# Fitting a helical minibinder to an acyl-CoA thioesterase

How can a pair of helices grip a surface made mostly of loops? This site on an acyl-CoA thioesterase from Polyangium mixes aromatic rings and prolines with charged side chains and exposed backbone. A binder has to cover the oily parts without stranding polar groups away from water.

Target sequence: MHEVALSSDRFDKPTGRSSTTFAPPPPPAAARFSVCQEIAVLWGDIDALGHVNNTRYFGWLEETRLVYLRMIGVDLSTGASQTPVLASTSVDFLRPVFWPDSVRVEGKTTRLGRTSLTMDYRVTSVGQQAVVATGSAVVVLLAPNTGRPVPIPDLIRDAIRRLDPDARDTL

Starting minibinder, 66 residues: SEEKEKLMREILKEMFKMFLKNMERIFEYAKADGKDSPEDREELFKRHFKLFLKAHKREFEEILNS

Folding the sequences together gives this model.
């Protein structure tokens, strides 16, 4: 079941809550996503079928994933001792996206392994106010010199646990 | 120039026609979700029209200030 991680009962609008800061509120506790990016749909994203080309969704997921990796402390520079590699990714397309629009891409870690993590994504059309896609990605940390998987450092594991406490820890 | 402004207006006109065509499909998907009242369609249109204006803000400003 591709959509279990995006159950609607885990996502609420922040009505009736008081906040001391003006940051976009996190999703409700039961359906929390720890990273969110709003990305404009570009005219060039539209294919001959009149809606966003399916390949553009992977770029939206990538932009969001890179922000998340920085939030948990992964060094993305070329000299880093560990390199994150996308081992797999998928998108379930639920509804077409048209131009003009913006999409809100939300992400979180759902599984935390020894050398890898799985992120789940939800993509929402701002104009339609509807979920248009769901996605998944498996990221593996590699040693750049050997190309072999390496354990996720404790500092990064701790950051993931703080951001995504519901993630399944399979260490 | 007058020629540049005329071309920009024609481009915006064609993009607005495509925007309206896309709204027809958006209305169809909203209808399938049970959101087919006049109020629902008005809200959908307003949201997407604001997105259209935002996407062309510079072009509109350039025409108005020329």
């Amino acid at each position: 079941m591709h959509e279990v991680a995006l159950s609607s009962d885990r996502f609420d609008k922040p009505t009736g809550r008081s906040s001391t800061t003006f940051a976009p509120p996190p999703p409700p506790a039961a359906a929390r996503f720890s990273v969110c990016q709003e990305i404009a749909v570009l005219w060039g994203d539209i294919d001959a079928l009149g809606h966003v080309n399916n390949t553009r969704y992977f770029g939206w997921l990538e932009e969001t994933r890179l922000v998340y990796l920085r939030m948990i402390g992964v060094d993305l520079s070329t000299g880093a001792s560990q390199t994150p590699v996308l081992a797999s990714t998928s998108v379930d397309f639920l509804r077409p996206v048209f131009w003009p629009d913006s999409v809100r891409v939300e992400g979180k870690t759902t599984r935390l392994g020894r050398t890898s993590l799985t992120m789940d994504y939800r993509v929402t059309s701002v104009g339609q106010q509807a979920v248009v896609a769901t996605g998944s990605a498996v990221v593996v940390l590699l040693a750049p010199n050997t190309g072999r998987p390496v354990p996720i450092p404790d500092l990064i594991r701790d950051a993931i646990r703080r951001l995504d406490p519901d993630a399944r820890d399979t260490l | 120039s007058e020629e540049k402004e005329k071309l920009m207006r024609e481009i915006l006109k064609e993009m607005f026609k495509m925007f309206l065509k896309n709204m027809e499909r958006i209305f169809e998907y909203a209808k399938a979700d049970g959101k087919d009242s006049p109020e629902d369609r008005e809200e959908l249109f307003k949201r997407h029209f604001k997105l259209f204006l935002k996407a062309h803000k510079r072009e509109f400003e350039e025409i108005l200030n020329s």

All structures and effects on binding here are computed predictions, not measurements. Each step makes one or more swaps in the baseline, the best design so far.

At the start, binder helix 1 runs past target W43, L49 and the loop from R95 to P100. Helix 2 meets target W99 to D101 and G127 to Q129.

## Step 1: F45Y

Problem: With F45Y, is binding to the target tightened or loosened?

Solution: Seemingly neither, in the prediction. The swap adds a hydroxyl to a ring on helix 2, but neither ring makes lasting contact with the target. The baseline keeps F45.

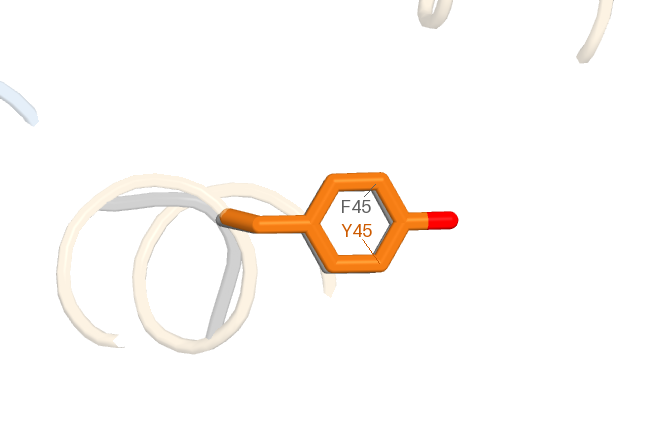
F45Y, with the old side chain gray and the new one orange; target residues, blue in close-ups, are too distant to be drawn here. Only one of the repeated predictions is pictured each time, with dashes for its possible hydrogen bonds; the discussion ignores those that don't recur across predictions.

## Step 2: D33E+R47E

Problem: Is the D33E+R47E variant predicted to strengthen or weaken binding?

Solution: Predicted to weaken it greatly. On helix 1, D33 forms a salt bridge with target R95. On helix 2, R47 hydrogen-bonds to the backbone of target G127 and lies against Q129. Glutamate keeps the charge at 33 but reverses it at 47 and cannot donate that bond. R47E is thus the likelier culprit, though neither swap is tested alone and the variant cannot be placed reliably. Both are dropped.

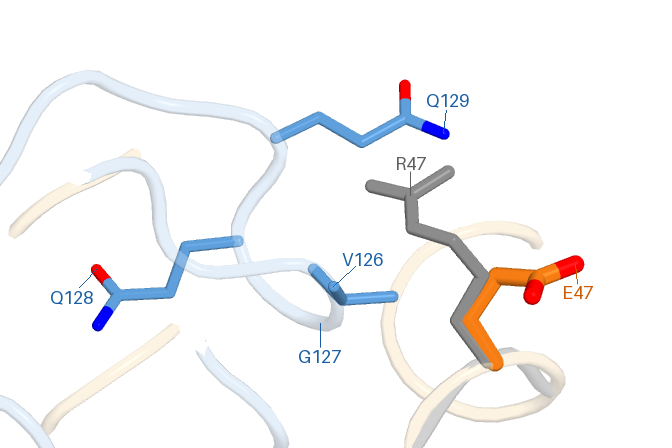
R47E, overlaid on the earlier pose beside target V126 to Q129.

## Step 3: I11T+M18L

Problem: Judge the I11T+M18L variant: does binding drop?

Solution: No, predicted binding holds steady. Position 11 on helix 1 stays clear of the target. M18 rests on target W43, and leucine keeps that contact while also reaching W99. One oily side chain appears to stand in for another, and the baseline is unchanged.

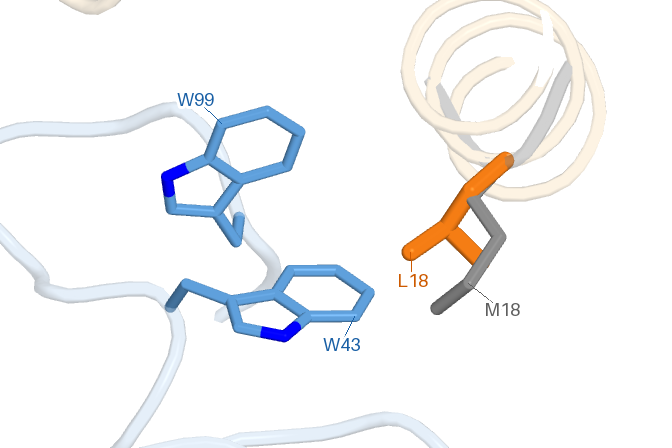
M18L beside target W43 and W99.

## Step 4: M15H+N22S

Problem: With M15H+N22S, is binding tightened or loosened?

Solution: Tightened, by the look of the prediction. Both helix 1 positions keep their partners: H15 lies against target W43 and W99, while S22 touches target F98 and hydrogen-bonds to the W99 backbone. Elsewhere, binder M18 gains target I46 and binder I26 gains target Q128. The smaller serine may let the helix settle, or histidine may suit the tryptophan rings, but the credit cannot be divided. Both swaps enter the baseline.

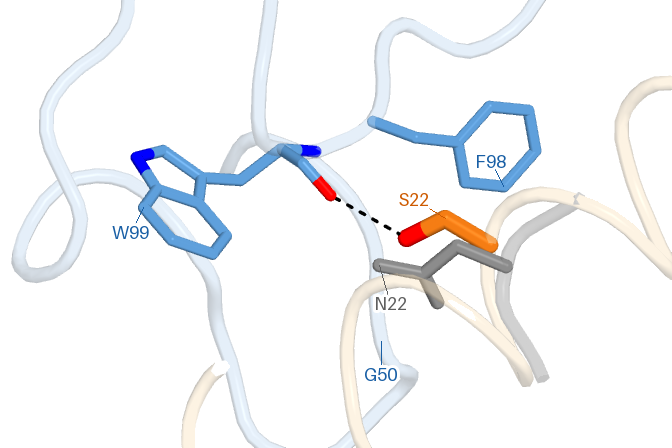
N22S near target G50, F98 and W99.

## Step 5: A55L

Problem: Is A55L predicted to strengthen or weaken binding?

Solution: Predicted to weaken it. A55 on helix 2 only grazes target W99, whereas leucine presses against W99 and P100. Extra hydrophobic contact often helps, but this space may be too shallow to take leucine without strain. Alanine stays.

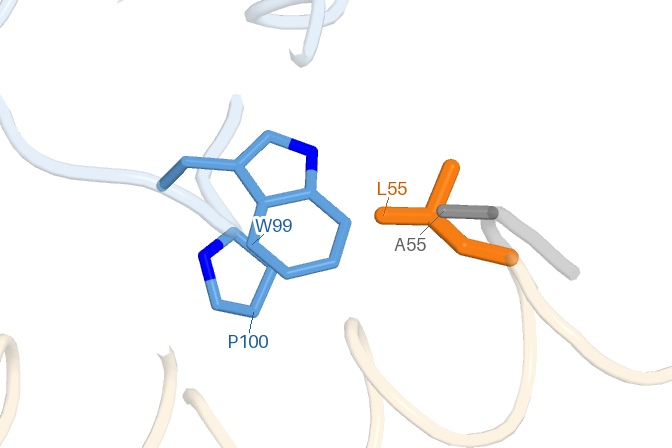
A55L beside target W99 and P100.

## Step 6: M18R+R25E

Problem: Judge M18R+R25E: does binding drop?

Solution: Yes, it is predicted to drop. On helix 1, R18 keeps methionine's contacts with target W43 and W99 but loses I46. E25 still touches target F98, yet trades arginine's hydrogen bond to the target L49 backbone for one to target H51. Binder I26 and Y29 also lose target Q128 and R95, respectively. Either a charge on an oily patch or the changed hydrogen bond could be responsible. Neither swap is kept.

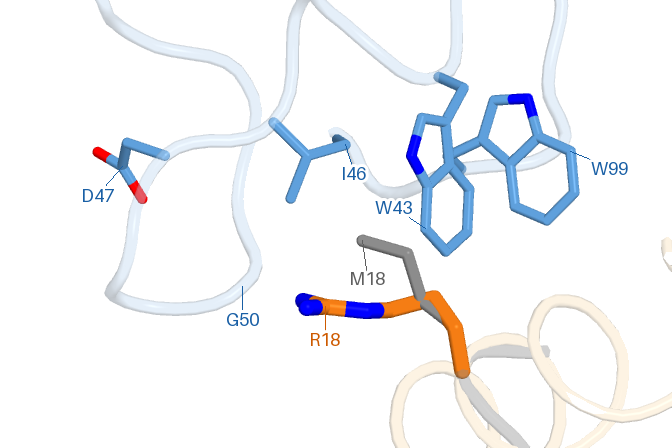
M18R among target W43, I46, D47, G50 and W99.

## Step 7: S22R+R25I

Problem: With S22R+R25I, is binding tightened or loosened?

Solution: Loosened sharply, according to the prediction. In the baseline, S22 and R25 both touch target F98 and bond to the backbone of target W99 and L49, respectively. Arginine may be too long or too polar for position 22, and isoleucine's side chain cannot hydrogen-bond. With no trustworthy pose for the variant, these remain inferences. The baseline stands.

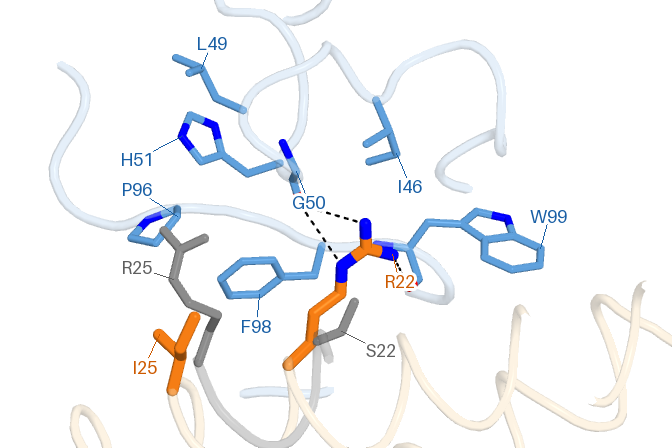
S22R+R25I near target L49, H51, F98 and W99.

## Step 8: F19I+F52E

Problem: Is F19I+F52E predicted to strengthen or weaken binding?

Solution: Predicted to weaken it severely. F19 on helix 1 and F52 on helix 2 converge on target P100, with F52 also covering W99. The variant has no dependable placement. Shrinking one side chain and charging the other probably spoils this hydrophobic cluster, so both phenylalanines remain.

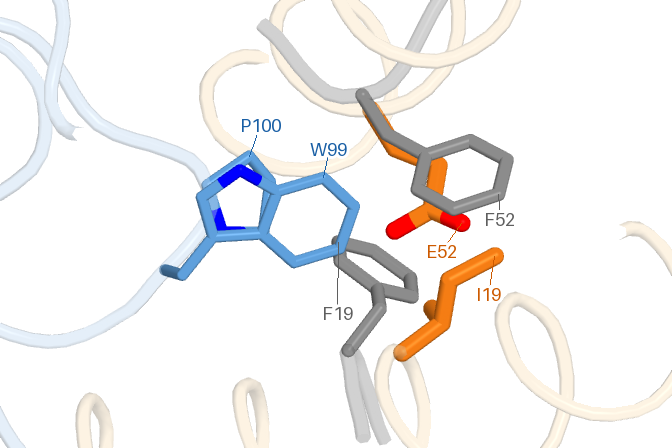
F19I+F52E, overlaid on the earlier pose beside target W99 and P100.

## Step 9: H48Y

Problem: Judge H48Y: does binding drop?

Solution: No, predicted binding climbs. H48 on helix 2 touches target G127 and Q128, while tyrosine touches only G127, so the gain may arise elsewhere. Binder R47 adds a hydrogen bond to target Q129, binder L51 reaches target V126, and binder R25 meets target G50. These seem to outweigh binder H15 easing off target W43 and W99, and binder M18 leaving target I46. Y48 joins the baseline.

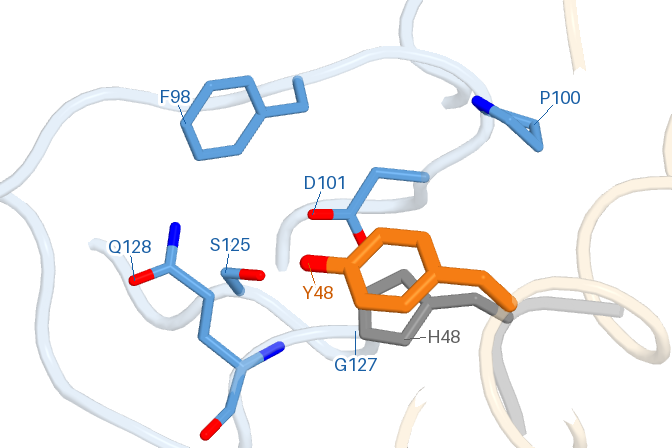
H48Y near target D101, G127 and Q128.

## Step 10: L51F

Problem: With L51F, is binding tightened or loosened?

Solution: Loosened a great deal, as modelled. L51 on helix 2 sits against target P100, D101 and V126. Phenylalanine keeps these and adds S102. Binder Y48 gains a hydrogen bond to target D101 and binder H15 regains the target tryptophans, while binder R25 loses target G50. The contacts do not explain so large a loss, though the rigid ring may fit poorly. Leucine stays.

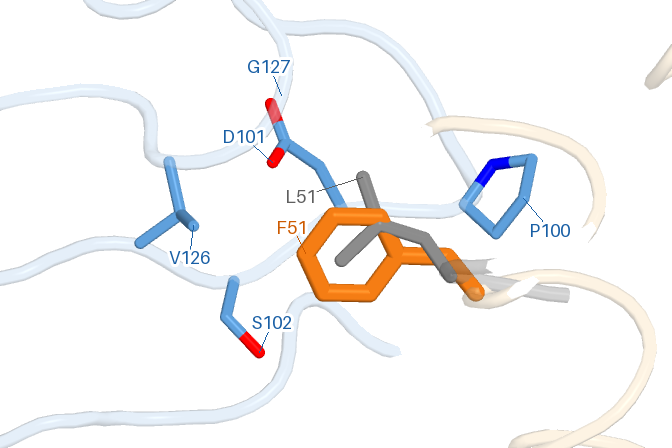
L51F beside target P100, D101, S102 and V126.

## Step 11: Y48L

Problem: Is Y48L predicted to strengthen or weaken binding?

Solution: Predicted to weaken it. Leucine touches target G127 just as tyrosine does. Binder R25 loses target G50, although binder H15 and S22 gain contact with the target's aromatic rings. A flat side chain with a polar edge may suit this glycine-containing loop better than a branched hydrocarbon. The baseline keeps Y48.

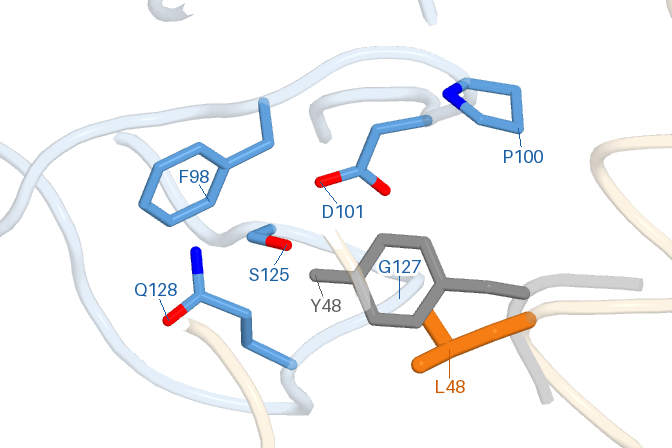
Y48L near target D101, G127 and Q128.

## Step 12: F19W

Problem: Judge F19W: does binding drop?

Solution: Yes, computed binding drops. Either ring on helix 1 rests on target P100. With tryptophan, however, binder S22 loses its bond to the target W99 backbone, and binder R25 and L51 lose target G50 and V126. New aromatic contacts for binder H15 and S22 apparently do not compensate. The larger ring may nudge its neighbours out of place, and F19 is retained.

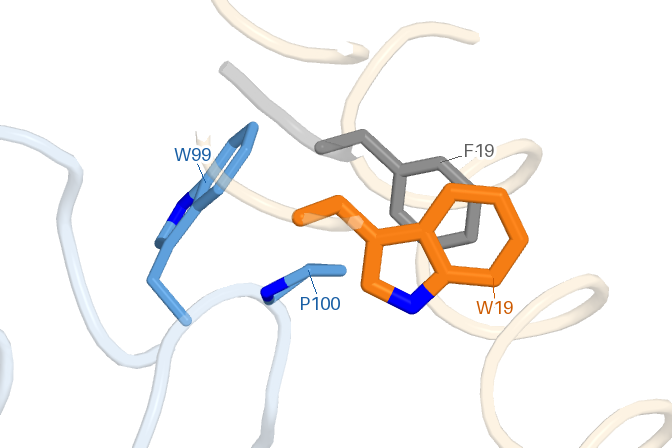
F19W beside target W99 and P100.

## Step 13: H15M+F27Y

Problem: With H15M+F27Y, is binding tightened or loosened?

Solution: Seemingly neither, as computed. On helix 1, methionine settles against target W99, which H15 only brushes in this baseline, and position 27 stays off the interface. Meanwhile binder M18 loses target W99 and binder L51 loses target V126. Gains and losses may cancel, and neither swap is carried forward.

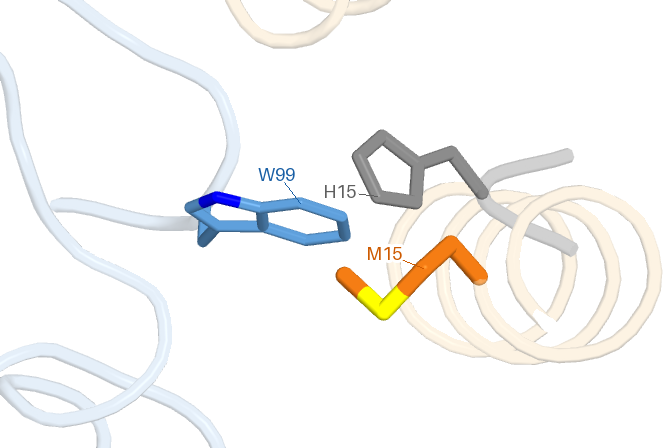
H15M beside target W99.

## Step 14: I26V+R47L

Problem: Is I26V+R47L predicted to strengthen or weaken binding?

Solution: Predicted to weaken it. V26 on helix 1 still meets target F98. L47 on helix 2 still lies against target G127 and Q129, but arginine's hydrogen bonds to both are gone. The binder shifts, gaining contact with target W43, W99 and Q128 while losing it at G50 and V126. The missing bonds are a plausible cause, though the shorter valine may contribute. The baseline stands.

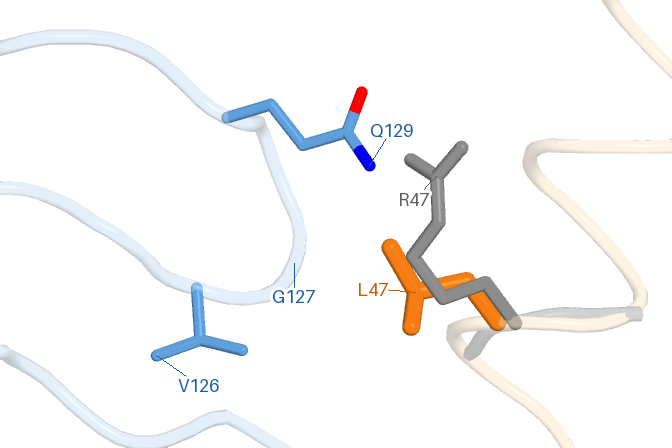
R47L beside target V126, G127 and Q129.

## Step 15: M18Q+F52D

Problem: Judge M18Q+F52D: does binding drop?

Solution: Yes, predicted binding drops steeply. Q18 on helix 1 preserves methionine's contacts with target W43 and W99. On helix 2, F52 covers target W99, but aspartate only skims W99 and P100. Binder H56 also leaves that tryptophan as binder H15 gains it. As in step 8, an acid replacing the ring at 52 is the likely problem, although a second swap accompanies it both times. Both swaps are discarded.

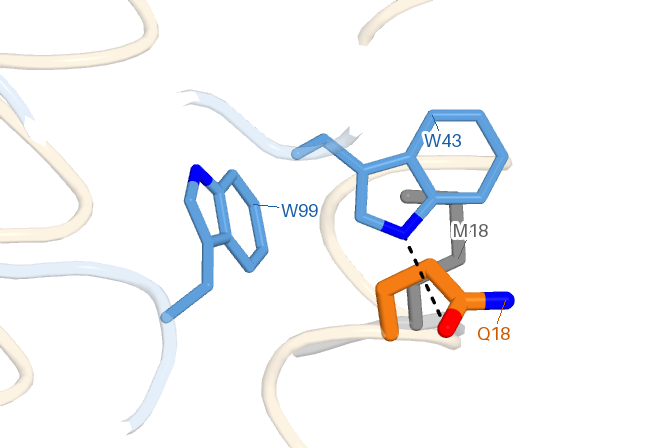
M18Q beside target W43 and W99.

## Step 16: S22M+Y29N

Problem: With S22M+Y29N, is binding tightened or loosened?

Solution: Neither, by the look of the model. On helix 1, M22 gives up serine's backbone hydrogen bond but nestles against target W43, F98 and W99. N29 keeps target F98 and loses tyrosine's reach to R95 and P96. New packing at one position may offset the losses. The baseline keeps S22 and Y29.

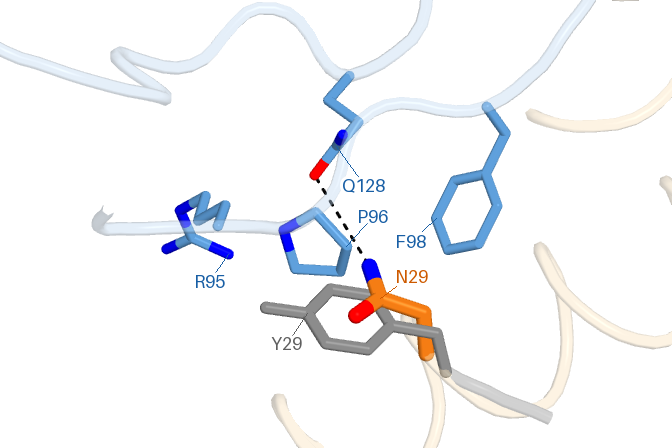
Y29N near target R95, P96, F98 and Q128.

## Step 17: Y48H+H56M

Problem: Is Y48H+H56M predicted to strengthen or weaken binding?

Solution: Predicted to strengthen it. On helix 2, H48 regains target Q128 alongside G127, while M56 only grazes target W99, where histidine rested. Binder E14 now meets target W43 and binder H15 returns to both tryptophans, though contacts with target G50 and V126 lapse. This becomes the baseline.

Because Y48H undoes step 9, this design differs from the step 4 baseline only by H56M. Methionine therefore appears helpful alongside H48, although its own contacts do not explain why.

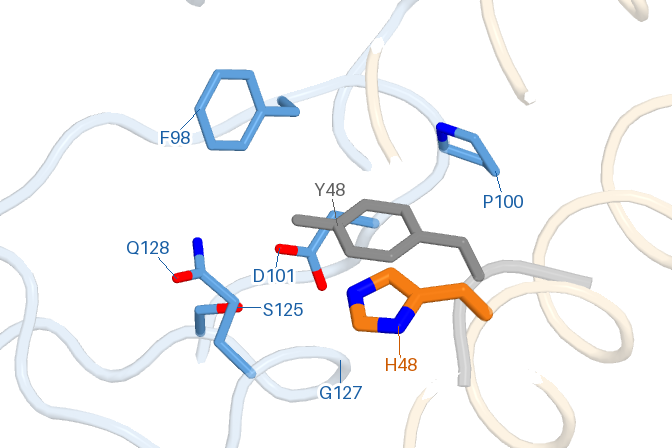
Y48H near target D101, G127 and Q128.

## Step 18: D33Q+A55E

Problem: Judge D33Q+A55E: does binding drop?

Solution: Yes, it is expected to drop a long way. Neutral Q33 on helix 1 loses the salt bridge to target R95 and hardly reaches it. On helix 2, E55 touches target W99 as alanine does, but brings bulk and charge against the ring. Either change could be costly, and neither is kept.

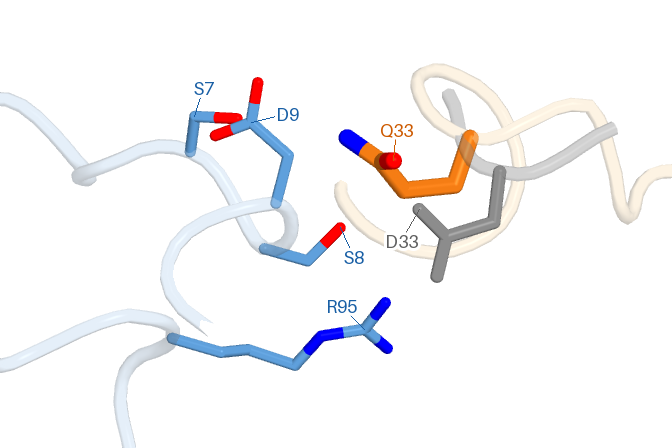
D33Q near target S7, S8, D9 and R95.

## What this target wants from a binder

The best design comes from step 17 and carries M15H+N22S+H56M relative to the start. Its predicted binding is far better, and its interface is modelled with confidence.

Final sequence: SEEKEKLMREILKEHFKMFLKSMERIFEYAKADGKDSPEDREELFKRHFKLFLKAMKREFEEILNS

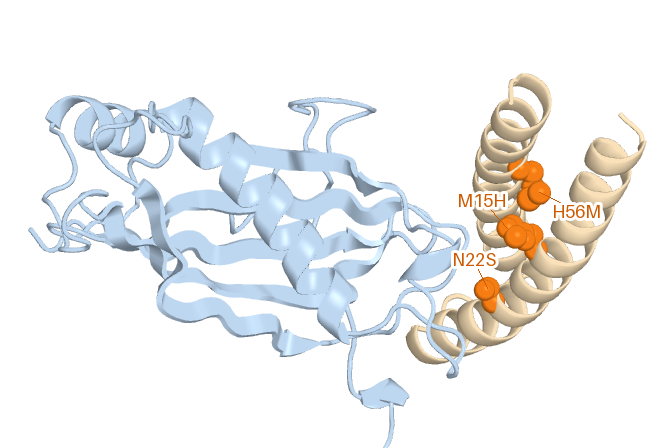
The final complex, with the target pale blue, the binder pale orange and the M15H+N22S+H56M side chains as orange spheres.

The predictions favor a closely sized hydrophobic cover for target W99 and P100, built from binder F19, L51, F52 and A55. Along helix 1, they favor H15 together with a small hydrogen-bonding S22, an oily methionine or leucine at 18 facing target W43, and R25, I26 and Y29 around target F98. Some exchange is tolerated at 15, 22 and 29. At 56, methionine is preferred to histidine when H48 is present.

At the edges, they favor polar partners: binder D33 for target R95, and binder R47 for the target G127 backbone, although this evidence comes from paired swaps. Binder position 48 does best with a polar ring, histidine or tyrosine.

The predictions argue against extra bulk at binder positions 19, 51 and 55, even when it adds contacts. Paired swaps also caution against acids at 47, 52 or 55, arginine at 18 or 22, and replacing R25.